# Reading the interface between a minibinder and SufU

How should a small helical protein meet a surface where charged side chains, aromatic rings and exposed backbone lie side by side? Covering nonpolar atoms is usually favorable, but every polar group taken out of water needs a new partner. This is the problem posed by a site on SufU, the zinc-dependent sulfurtransferase of Bacillus subtilis, for a 94-residue minibinder.

Target sequence: MSFNANLDTLYRQVIMDHYKNPRNKGVLNDSIVVDMNNPTCGDRIRLTMKLDGDIVEDAKFEGEGCSISMASASMMTQAIKGKDIETALSMSKIFSDMMQGKEYDDSIDLGDIEALQGVSKFPARIKCATLSWKALEKGVAKEEGGN

Starting binder: MSELEKKIIEESKVVVKEEIEFGKVEFDKNGVIKNPDYIKKKVENVIRAYYEAEGKELPSEEEVKEMAEKVIKRFSREIKREVRKKLKEIEAAQ

A model of the two together, with the target as the first chain:
Amino acid sequence: MSFNANLDTLYRQVIMDHYKNPRNKGVLNDSIVVDMNNPTCGDRIRLTMKLDGDIVEDAKFEGEGCSISMASASMMTQAIKGKDIETALSMSKIFSDMMQGKEYDDSIDLGDIEALQGVSKFPARIKCATLSWKALEKGVAKEEGGN
Amino acid sequence: MSELEKKIIEESKVVVKEEIEFGKVEFDKNGVIKNPDYIKKKVENVIRAYYEAEGKELPSEEEVKEMAEKVIKRFSREIKREVRKKLKEIEAAQ
Repeated sequence: MSFNANLDTLYRQVIMDHYKNPRNKGVLNDSIVVDMNNPTCGDRIRLTMKLDGDIVEDAKFEGEGCSISMASASMMTQAIKGKDIETALSMSKIFSDMMQGKEYDDSIDLGDIEALQGVSKFPARIKCATLSWKALEKGVAKEEGGN
Repeated sequence: MSELEKKIIEESKVVVKEEIEFGKVEFDKNGVIKNPDYIKKKVENVIRAYYEAEGKELPSEEEVKEMAEKVIKRFSREIKREVRKKLKEIEAAQ
């Protein structure tokens, strides 16, 4: 029995779970608001975040798009809640490396995000999976520049 | 068939199969798709993504729409099979 076939099935189940049961779906009031769209395919996301100092206190998302973009947003918000900004941005860098097929630092626990590693071979799916992370980076950049 | 076209067809099949599996494709009891423009838009997105990835100038919107129709025709029987498989799963769960 192939170990890789069982792992692929598990990853698909994790993606489906985040799509059907999204974590942190919604909008936060009095928050950092980032709207992102994928100009190539038209997927869109609204990320709302509250920071307490350098800590991501809360994060929620809403949007429209492919199932991969929605599942990725669910995974991303779940992973970054309670983390400091430096750690959240490190997770974004690691995800970017994963999508490019590069070696990445696996000492940081990505949680369910690892289920997306098979996406790296498909350009359109990479764009879908990356959208929420670009929203995170933009949101952090707005606060650091405007502090 | 060019290497680019083969890749577009391959990813389009994966994307459409996934959208059917995840319940994003609507169809009647006979397996006739009710939101075909949804599927077409997903294939259009695949086309744009590959042109961008290859560093090529994007075709016009009309050209992309025409390309998507041709791509969908290349695997229309597979779409029909996937829709019927999903329909049987829905009926079995009731």

All structures and changes in binding described here come from computation, not from experiment. Each candidate carries one or more substitutions in the binder and is compared with the reference, the best design up to that point. Substitutions carry forward only when a candidate becomes the new reference.

## Around the target's aromatic rings

Q: Binder V14, in helix 1, rests against target F122. What does V14F do?

A: It is predicted to diminish binding slightly, so the starting design remains the reference. The new ring still meets target F122, but binder E11 loses its packing against target A124, and binder F22 leaves target Y19. The added bulk may nudge the helix.

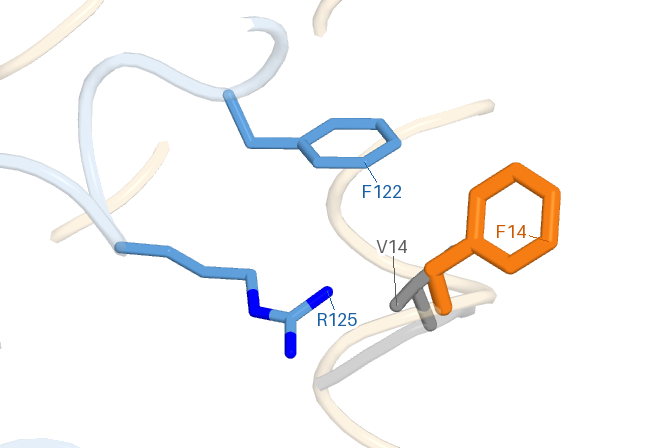
V14F beside target F122 and R125, with the old side chain in gray, the new one in orange and target residues in blue. Only one of the repeated predictions is pictured each time, with dashes for its possible hydrogen bonds; a bond that most other predictions lack is treated as absent in the text.

Q: Further along helix 1, F22 lies against target I15, M16, Y19 and S67. How does F22E fare?

A: This candidate is predicted to diminish binding, and it has no reliable placement on the target. A carboxylate is probably a poor replacement for a ring that covers a largely nonpolar patch.

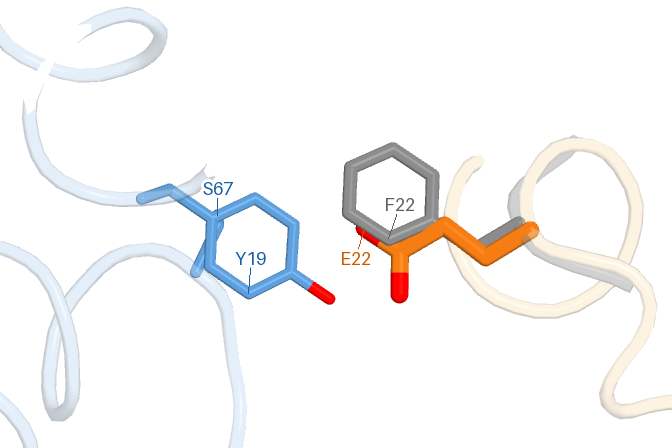
F22E with target Y19 and S67, the old binder laid onto the new pose.

Q: Binder Y50, in helix 2, contacts target P123. What follows when Y50F removes its hydroxyl?

A: Predicted binding is essentially unchanged, and the reference stays. Phenylalanine keeps the contact with target P123, which suggests that the hydroxyl adds little.

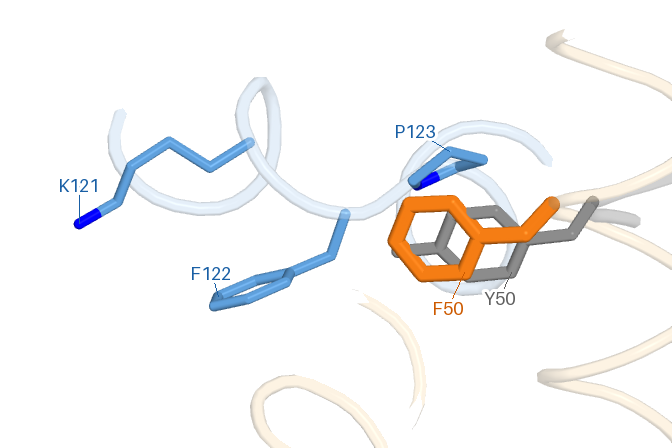
Y50F near target K121, F122 and P123.

## Along the target's loops and basic side chains

Q: Binder loop residue K24 touches target Y19 and hydrogen-bonds to the backbone of target G65. In helix 2, A49 sits on target P123 and A124, while binder E52 forms a salt bridge with target K127. What comes of K24N+A49W+E52H?

A: The combination is predicted to diminish binding greatly. No dependable bound arrangement emerges. Crowding by tryptophan and the loss of polar partners are both plausible causes, but their effects cannot be separated here.

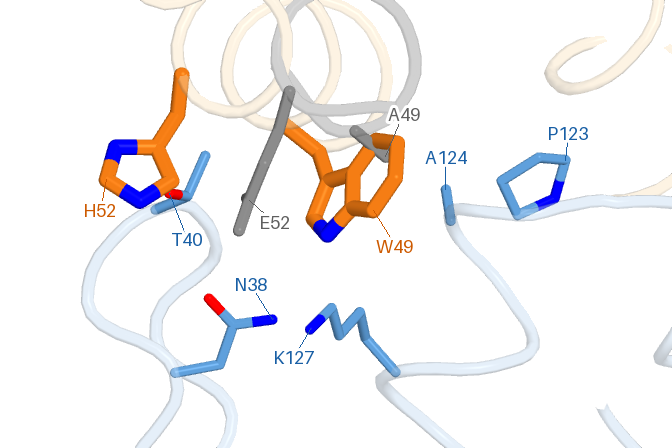
A49W and E52H with target N38, T40, P123, A124 and K127.

Q: In binder helix 2, P36 has no lasting target contact, K42 grazes target D43 and C66, and binder Y50 meets target P123. What is expected of P36A+K42Q+Y50L?

A: Modelled binding stays about level, and the candidate is not kept. Leucine still covers target P123. Binder E19 gains contacts with target C66 and S67, while binder E11 loses its hydrogen bonds to the target backbone. These shifts may offset each other.

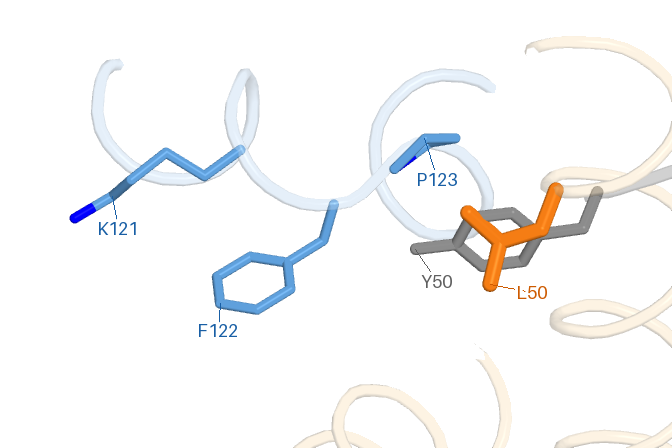
Y50L beside target K121, F122 and P123.

Q: Binder E52 pairs with target K127. What happens with E52Y alone?

A: A large drop in binding is predicted, and the binder's position becomes uncertain. Tyrosine cannot supply a negative charge to the lysine, so the lost salt bridge is a likely cause, although the ring's size may contribute.

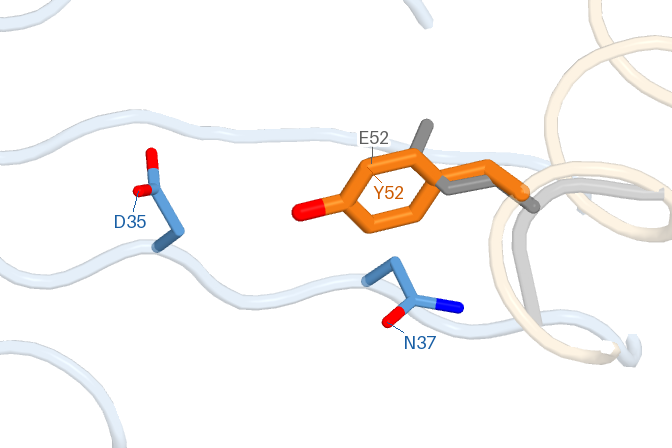
E52Y with target D35 and N37, the old binder superimposed on the new pose.

Q: Binder E19, in helix 1, only brushes target C66 and S67. How does E19L compare with the reference?

A: It is predicted to diminish binding and yields no trustworthy model of the complex. The faint original contacts do not explain this well, though leucine may be ill suited to the polar surroundings.

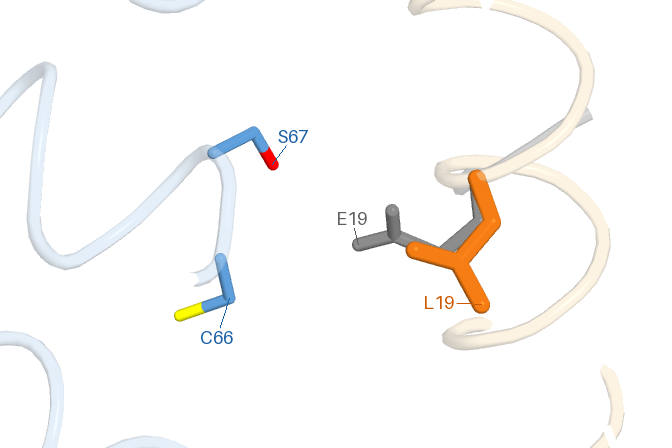
E19L near target C66 and S67.

Q: Binder E11, in helix 1, lies against target F122 and A124 and hydrogen-bonds to the backbone of target A124 and R125. What does E11M do?

A: Methionine is predicted to diminish binding sharply, leaving the binder without a well-defined position. Backbone NH groups near the start of a helix, as here on the target, are natural partners for a carboxylate. Methionine has similar reach but probably cannot satisfy them.

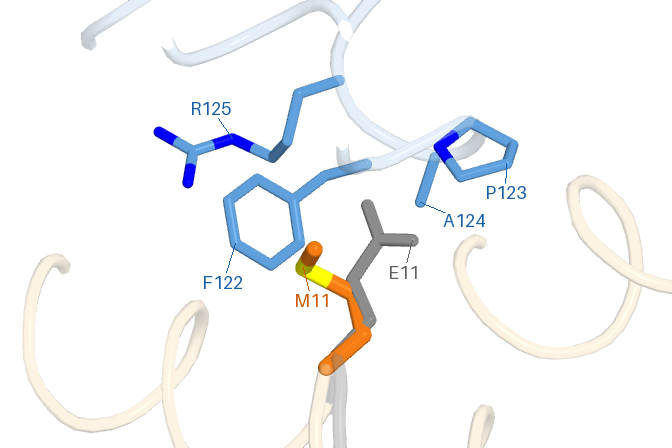
E11M with target F122, P123, A124 and R125.

Q: In helix 2, binder K42 skims target D43 and C66, and binder A53 touches target P123. E61, in binder helix 3, has no persistent target contact. What is the effect of K42Q+A53K+E61N?

A: Together they are predicted to boost binding, and this candidate becomes the reference. Binder K53 lies on target P123, Q42 only grazes target C66, and binder N61 still lacks a steady partner. Binder E19 now contacts target C66, hydrogen-bonds to target S67 and forms a salt bridge with target R125. That network may explain the gain, but no single substitution can be credited.

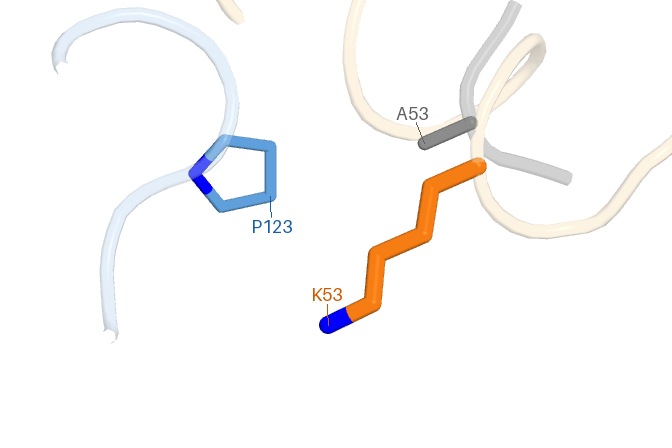
A53K beside target P123.

Q: Binder E18, in helix 1, also pairs with target R125. Binder E19 has the contacts just described, and binder K24 meets target Y19 and G65. How does E18F+E19T+K24H fare?

A: This set is predicted to diminish binding severely, and its contacts cannot be assigned with confidence. Removing both acidic partners of target R125 is a plausible cause, though the loop substitution may matter too.

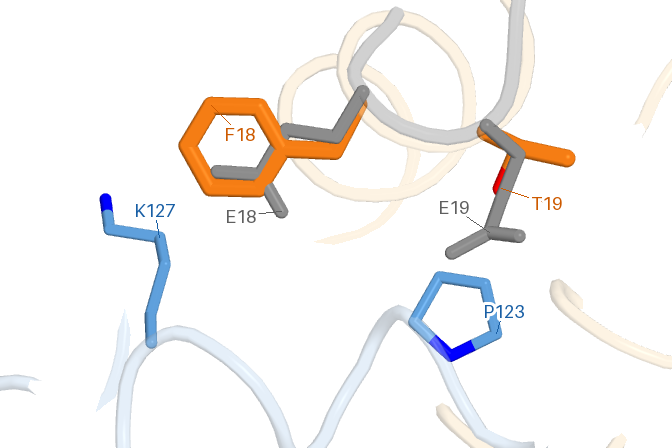
E19T and E18F with target P123 and K127, the old binder laid onto the new pose.

## The surface from target C41 to P123 and R125

Q: Binder A49 presents a methyl group to target P123 and A124. What happens with A49V?

A: Valine is predicted to boost binding and joins the reference. It keeps both contacts and also reaches target K127, probably filling space that alanine leaves empty. In helix 1, binder E18 and E21 gain contacts with target R12, which may also help.

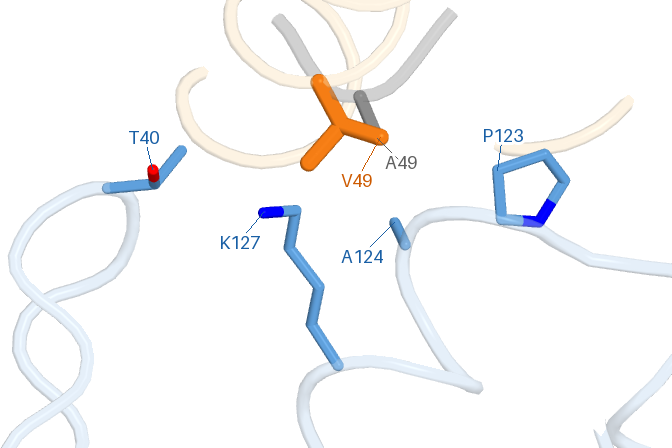
A49V among target T40, P123, A124 and K127.

Q: Binder V49 now touches target P123, A124 and K127. What does V49T change?

A: It makes little difference to predicted binding, and valine stays. Threonine meets the same target residues. Both side chains are small and branched at the beta carbon, so shape seems to matter more than a wholly nonpolar surface.

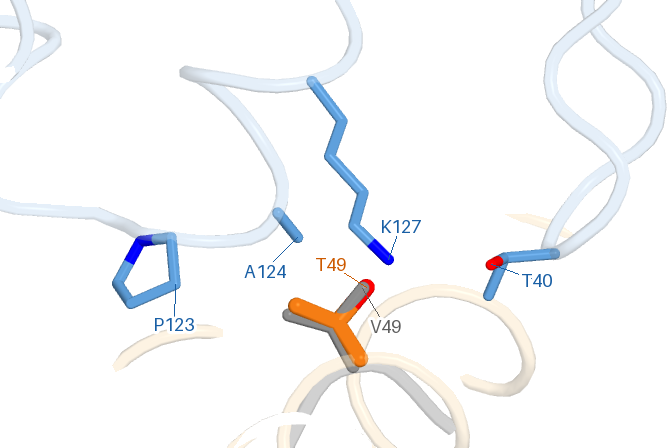
V49T among target T40, P123, A124 and K127.

Q: Binder V15, in helix 1, leans on target R125. What is the result of V15E?

A: It is predicted to diminish binding greatly. The glutamate still lies against target R125 but makes no salt bridge, and binder E19 loses its packing and backbone hydrogen bond with target S67. Another acid near binder E11, E18 and E19 may bring repulsion and a cost for shedding water.

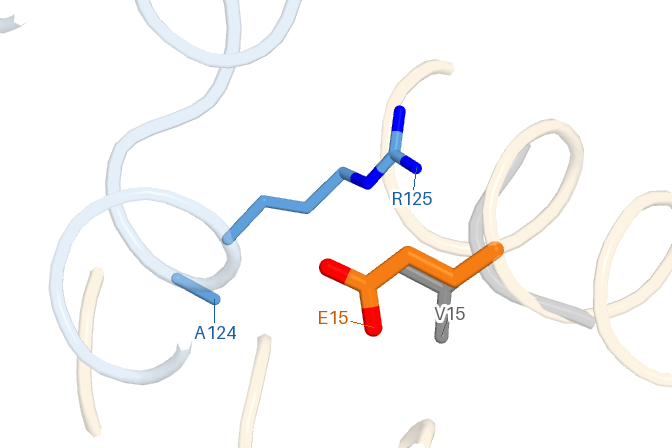
V15E beside target A124 and R125.

Q: Binder N45, in helix 2, rests on target C41. How does N45Y perform?

A: The substitution is predicted to diminish binding. Yet tyrosine touches target N38, T40, C41, A124, K127 and C128, and hydrogen-bonds to target N38 and the A124 backbone. These contacts do not account for the result, a reminder that a broader footprint need not be more favorable.

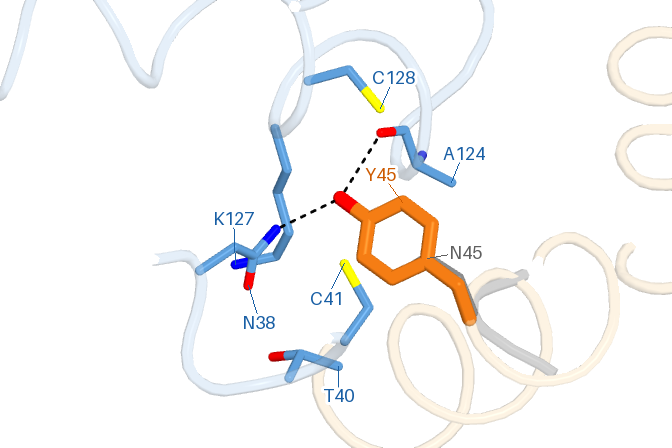
N45Y with target N38, T40, C41, A124, K127 and C128.

Q: Binder E11 bonds to the target backbone at A124 and R125, binder F22 covers target R12, I15, M16 and S67, and binder V49 meets target P123, A124 and K127. What comes of E11L+F22L+V49D?

A: Computed binding falls steeply, with no credible docked arrangement. The earlier E11M result makes the lost carboxylate a suspect, but shrinking binder F22 or burying a charge at position 49 could add to the effect.

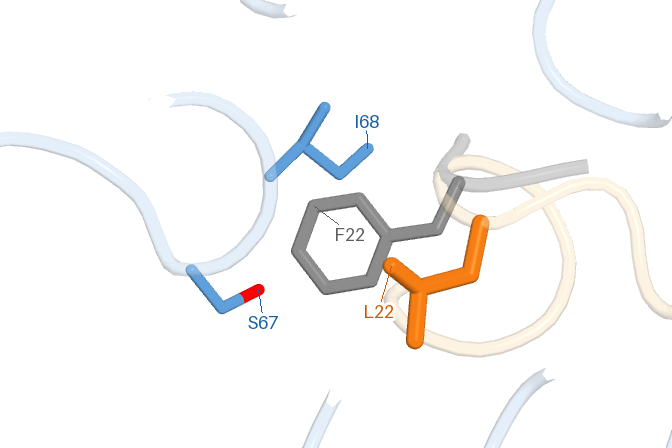
F22L with target S67 and I68, the old binder overlaid on the new pose.

Q: Besides its backbone hydrogen bonds, binder E11 has packing contacts with target F122 and A124. What does E11D, the same charge on a shorter side chain, do?

A: Aspartate is predicted to diminish binding by a wide margin. It only brushes target F122 and P123, and its hydrogen bonds to the backbone are gone. Taken with E11M, this suggests that the position needs both a carboxylate and the length to deliver it.

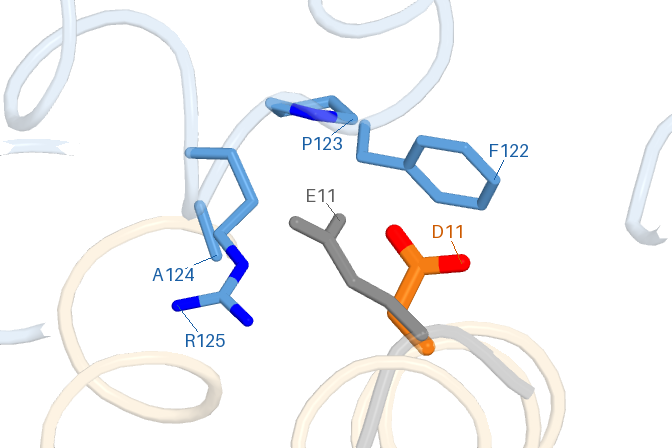
E11D with target F122, P123, A124 and R125.

Q: The reference still has N45 against target C41. What happens with N45D?

A: It is predicted to boost binding slightly, giving a new reference. Aspartate keeps the contact with target C41 but sits near target D43, a like charge that would ordinarily be unfavorable. Binder E52 gains a hydrogen bond to target T40, though that also appears with N45Y, so the contacts leave this small gain largely unexplained.

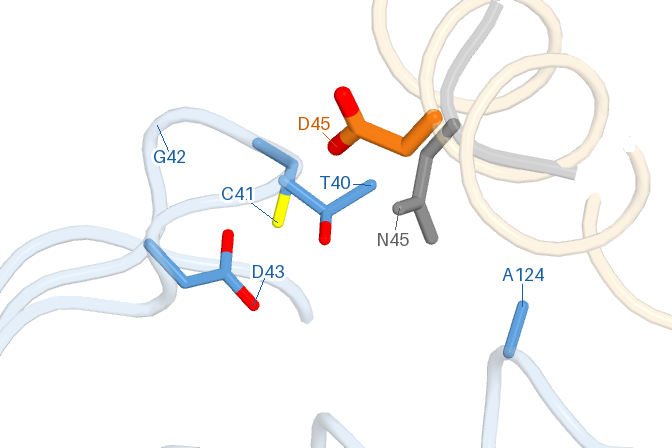
N45D with target T40, C41, G42, D43 and A124.

## The flanks at target F122 and R12

Q: Binder V14 touches target F122, binder V49 meets target P123, A124 and K127, and binder K53 lies on target P123. How does V14F+V49T+K53V fare?

A: This candidate is predicted to diminish binding. The phenylalanine reaches target R125 as well as F122, and the threonine hydrogen-bonds to target K127, but binder V53 scarcely reaches target P123. On earlier references V14F alone is slightly unfavorable and V49T is neutral, so K53V may add to the cost, although it is never tested alone.

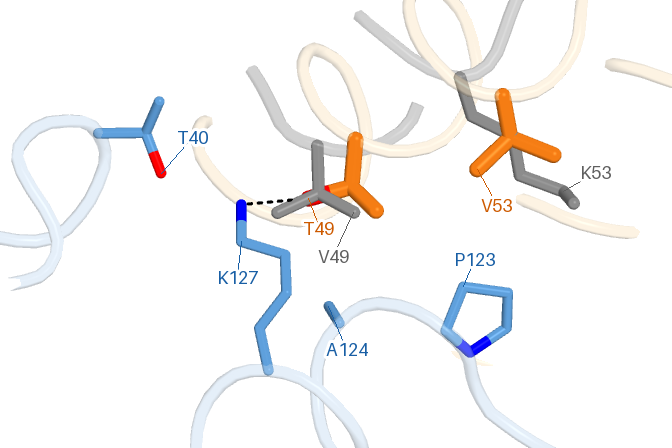
V49T and K53V with target T40, P123, A124 and K127.

Q: Binder E21, in helix 1, forms a salt bridge with target R12. What is the effect of E21W?

A: Tryptophan is predicted to diminish binding, and the reference stands. The ring lies against target R12 and M16, but the salt bridge disappears, as does the hydrogen bond from binder K24 to target G65. The new packing apparently does not repay those losses.

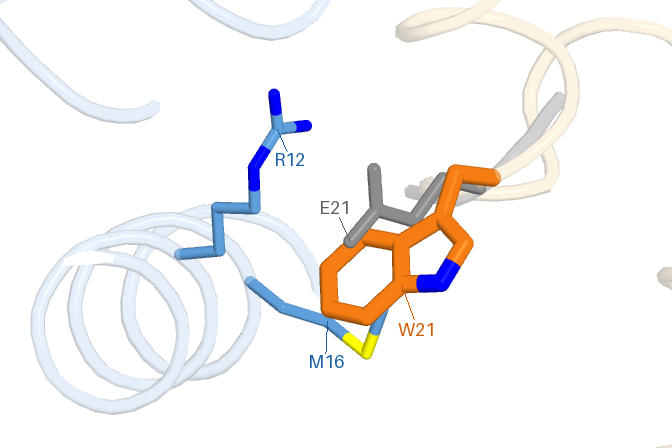
E21W beside target R12 and M16.

## The whole interface

The best design carries K42Q+N45D+A49V+A53K+E61N. Together these substitutions are predicted to boost binding greatly over the start, and the interface is modelled with moderate confidence.

Final binder: MSELEKKIIEESKVVVKEEIEFGKVEFDKNGVIKNPDYIKKQVEDVIRVYYEKEGKELPSNEEVKEMAEKVIKRFSREIKREVRKKLKEIEAAQ

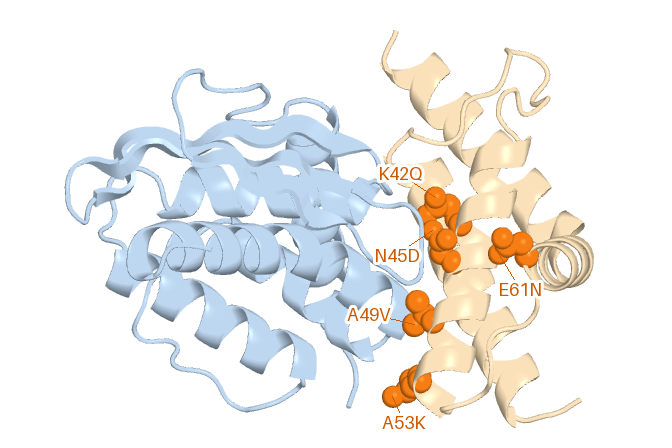
The final complex, with the target in pale blue, the binder in pale orange and the side chains that differ from the start as orange spheres.

On binder helix 1, the predictions favor glutamate at position 11, long enough to reach the backbone of target A124 and R125. They also favor glutamates at binder positions 19 and 21, facing target S67 and R125 and target R12 respectively. Binder E18 pairs with both arginines, though it is never varied alone. Among these acids, the preferred nonpolar residues are valines at 14 and 15 and phenylalanine at 22, over target I15 and M16.

On binder helix 2, the predictions favor a small branched residue at 49, against target P123, A124 and K127, and glutamate at 52 to pair with that lysine. Position 45 suits a compact polar residue, with aspartate slightly ahead of asparagine. Position 50 appears to tolerate other hydrophobic side chains, while lysine at 53 has support only in combination.

The changes to avoid, by these predictions, are shortening or neutralizing binder E11, placing acids at the packing positions 15 and 22, and trading salt bridges for large rings.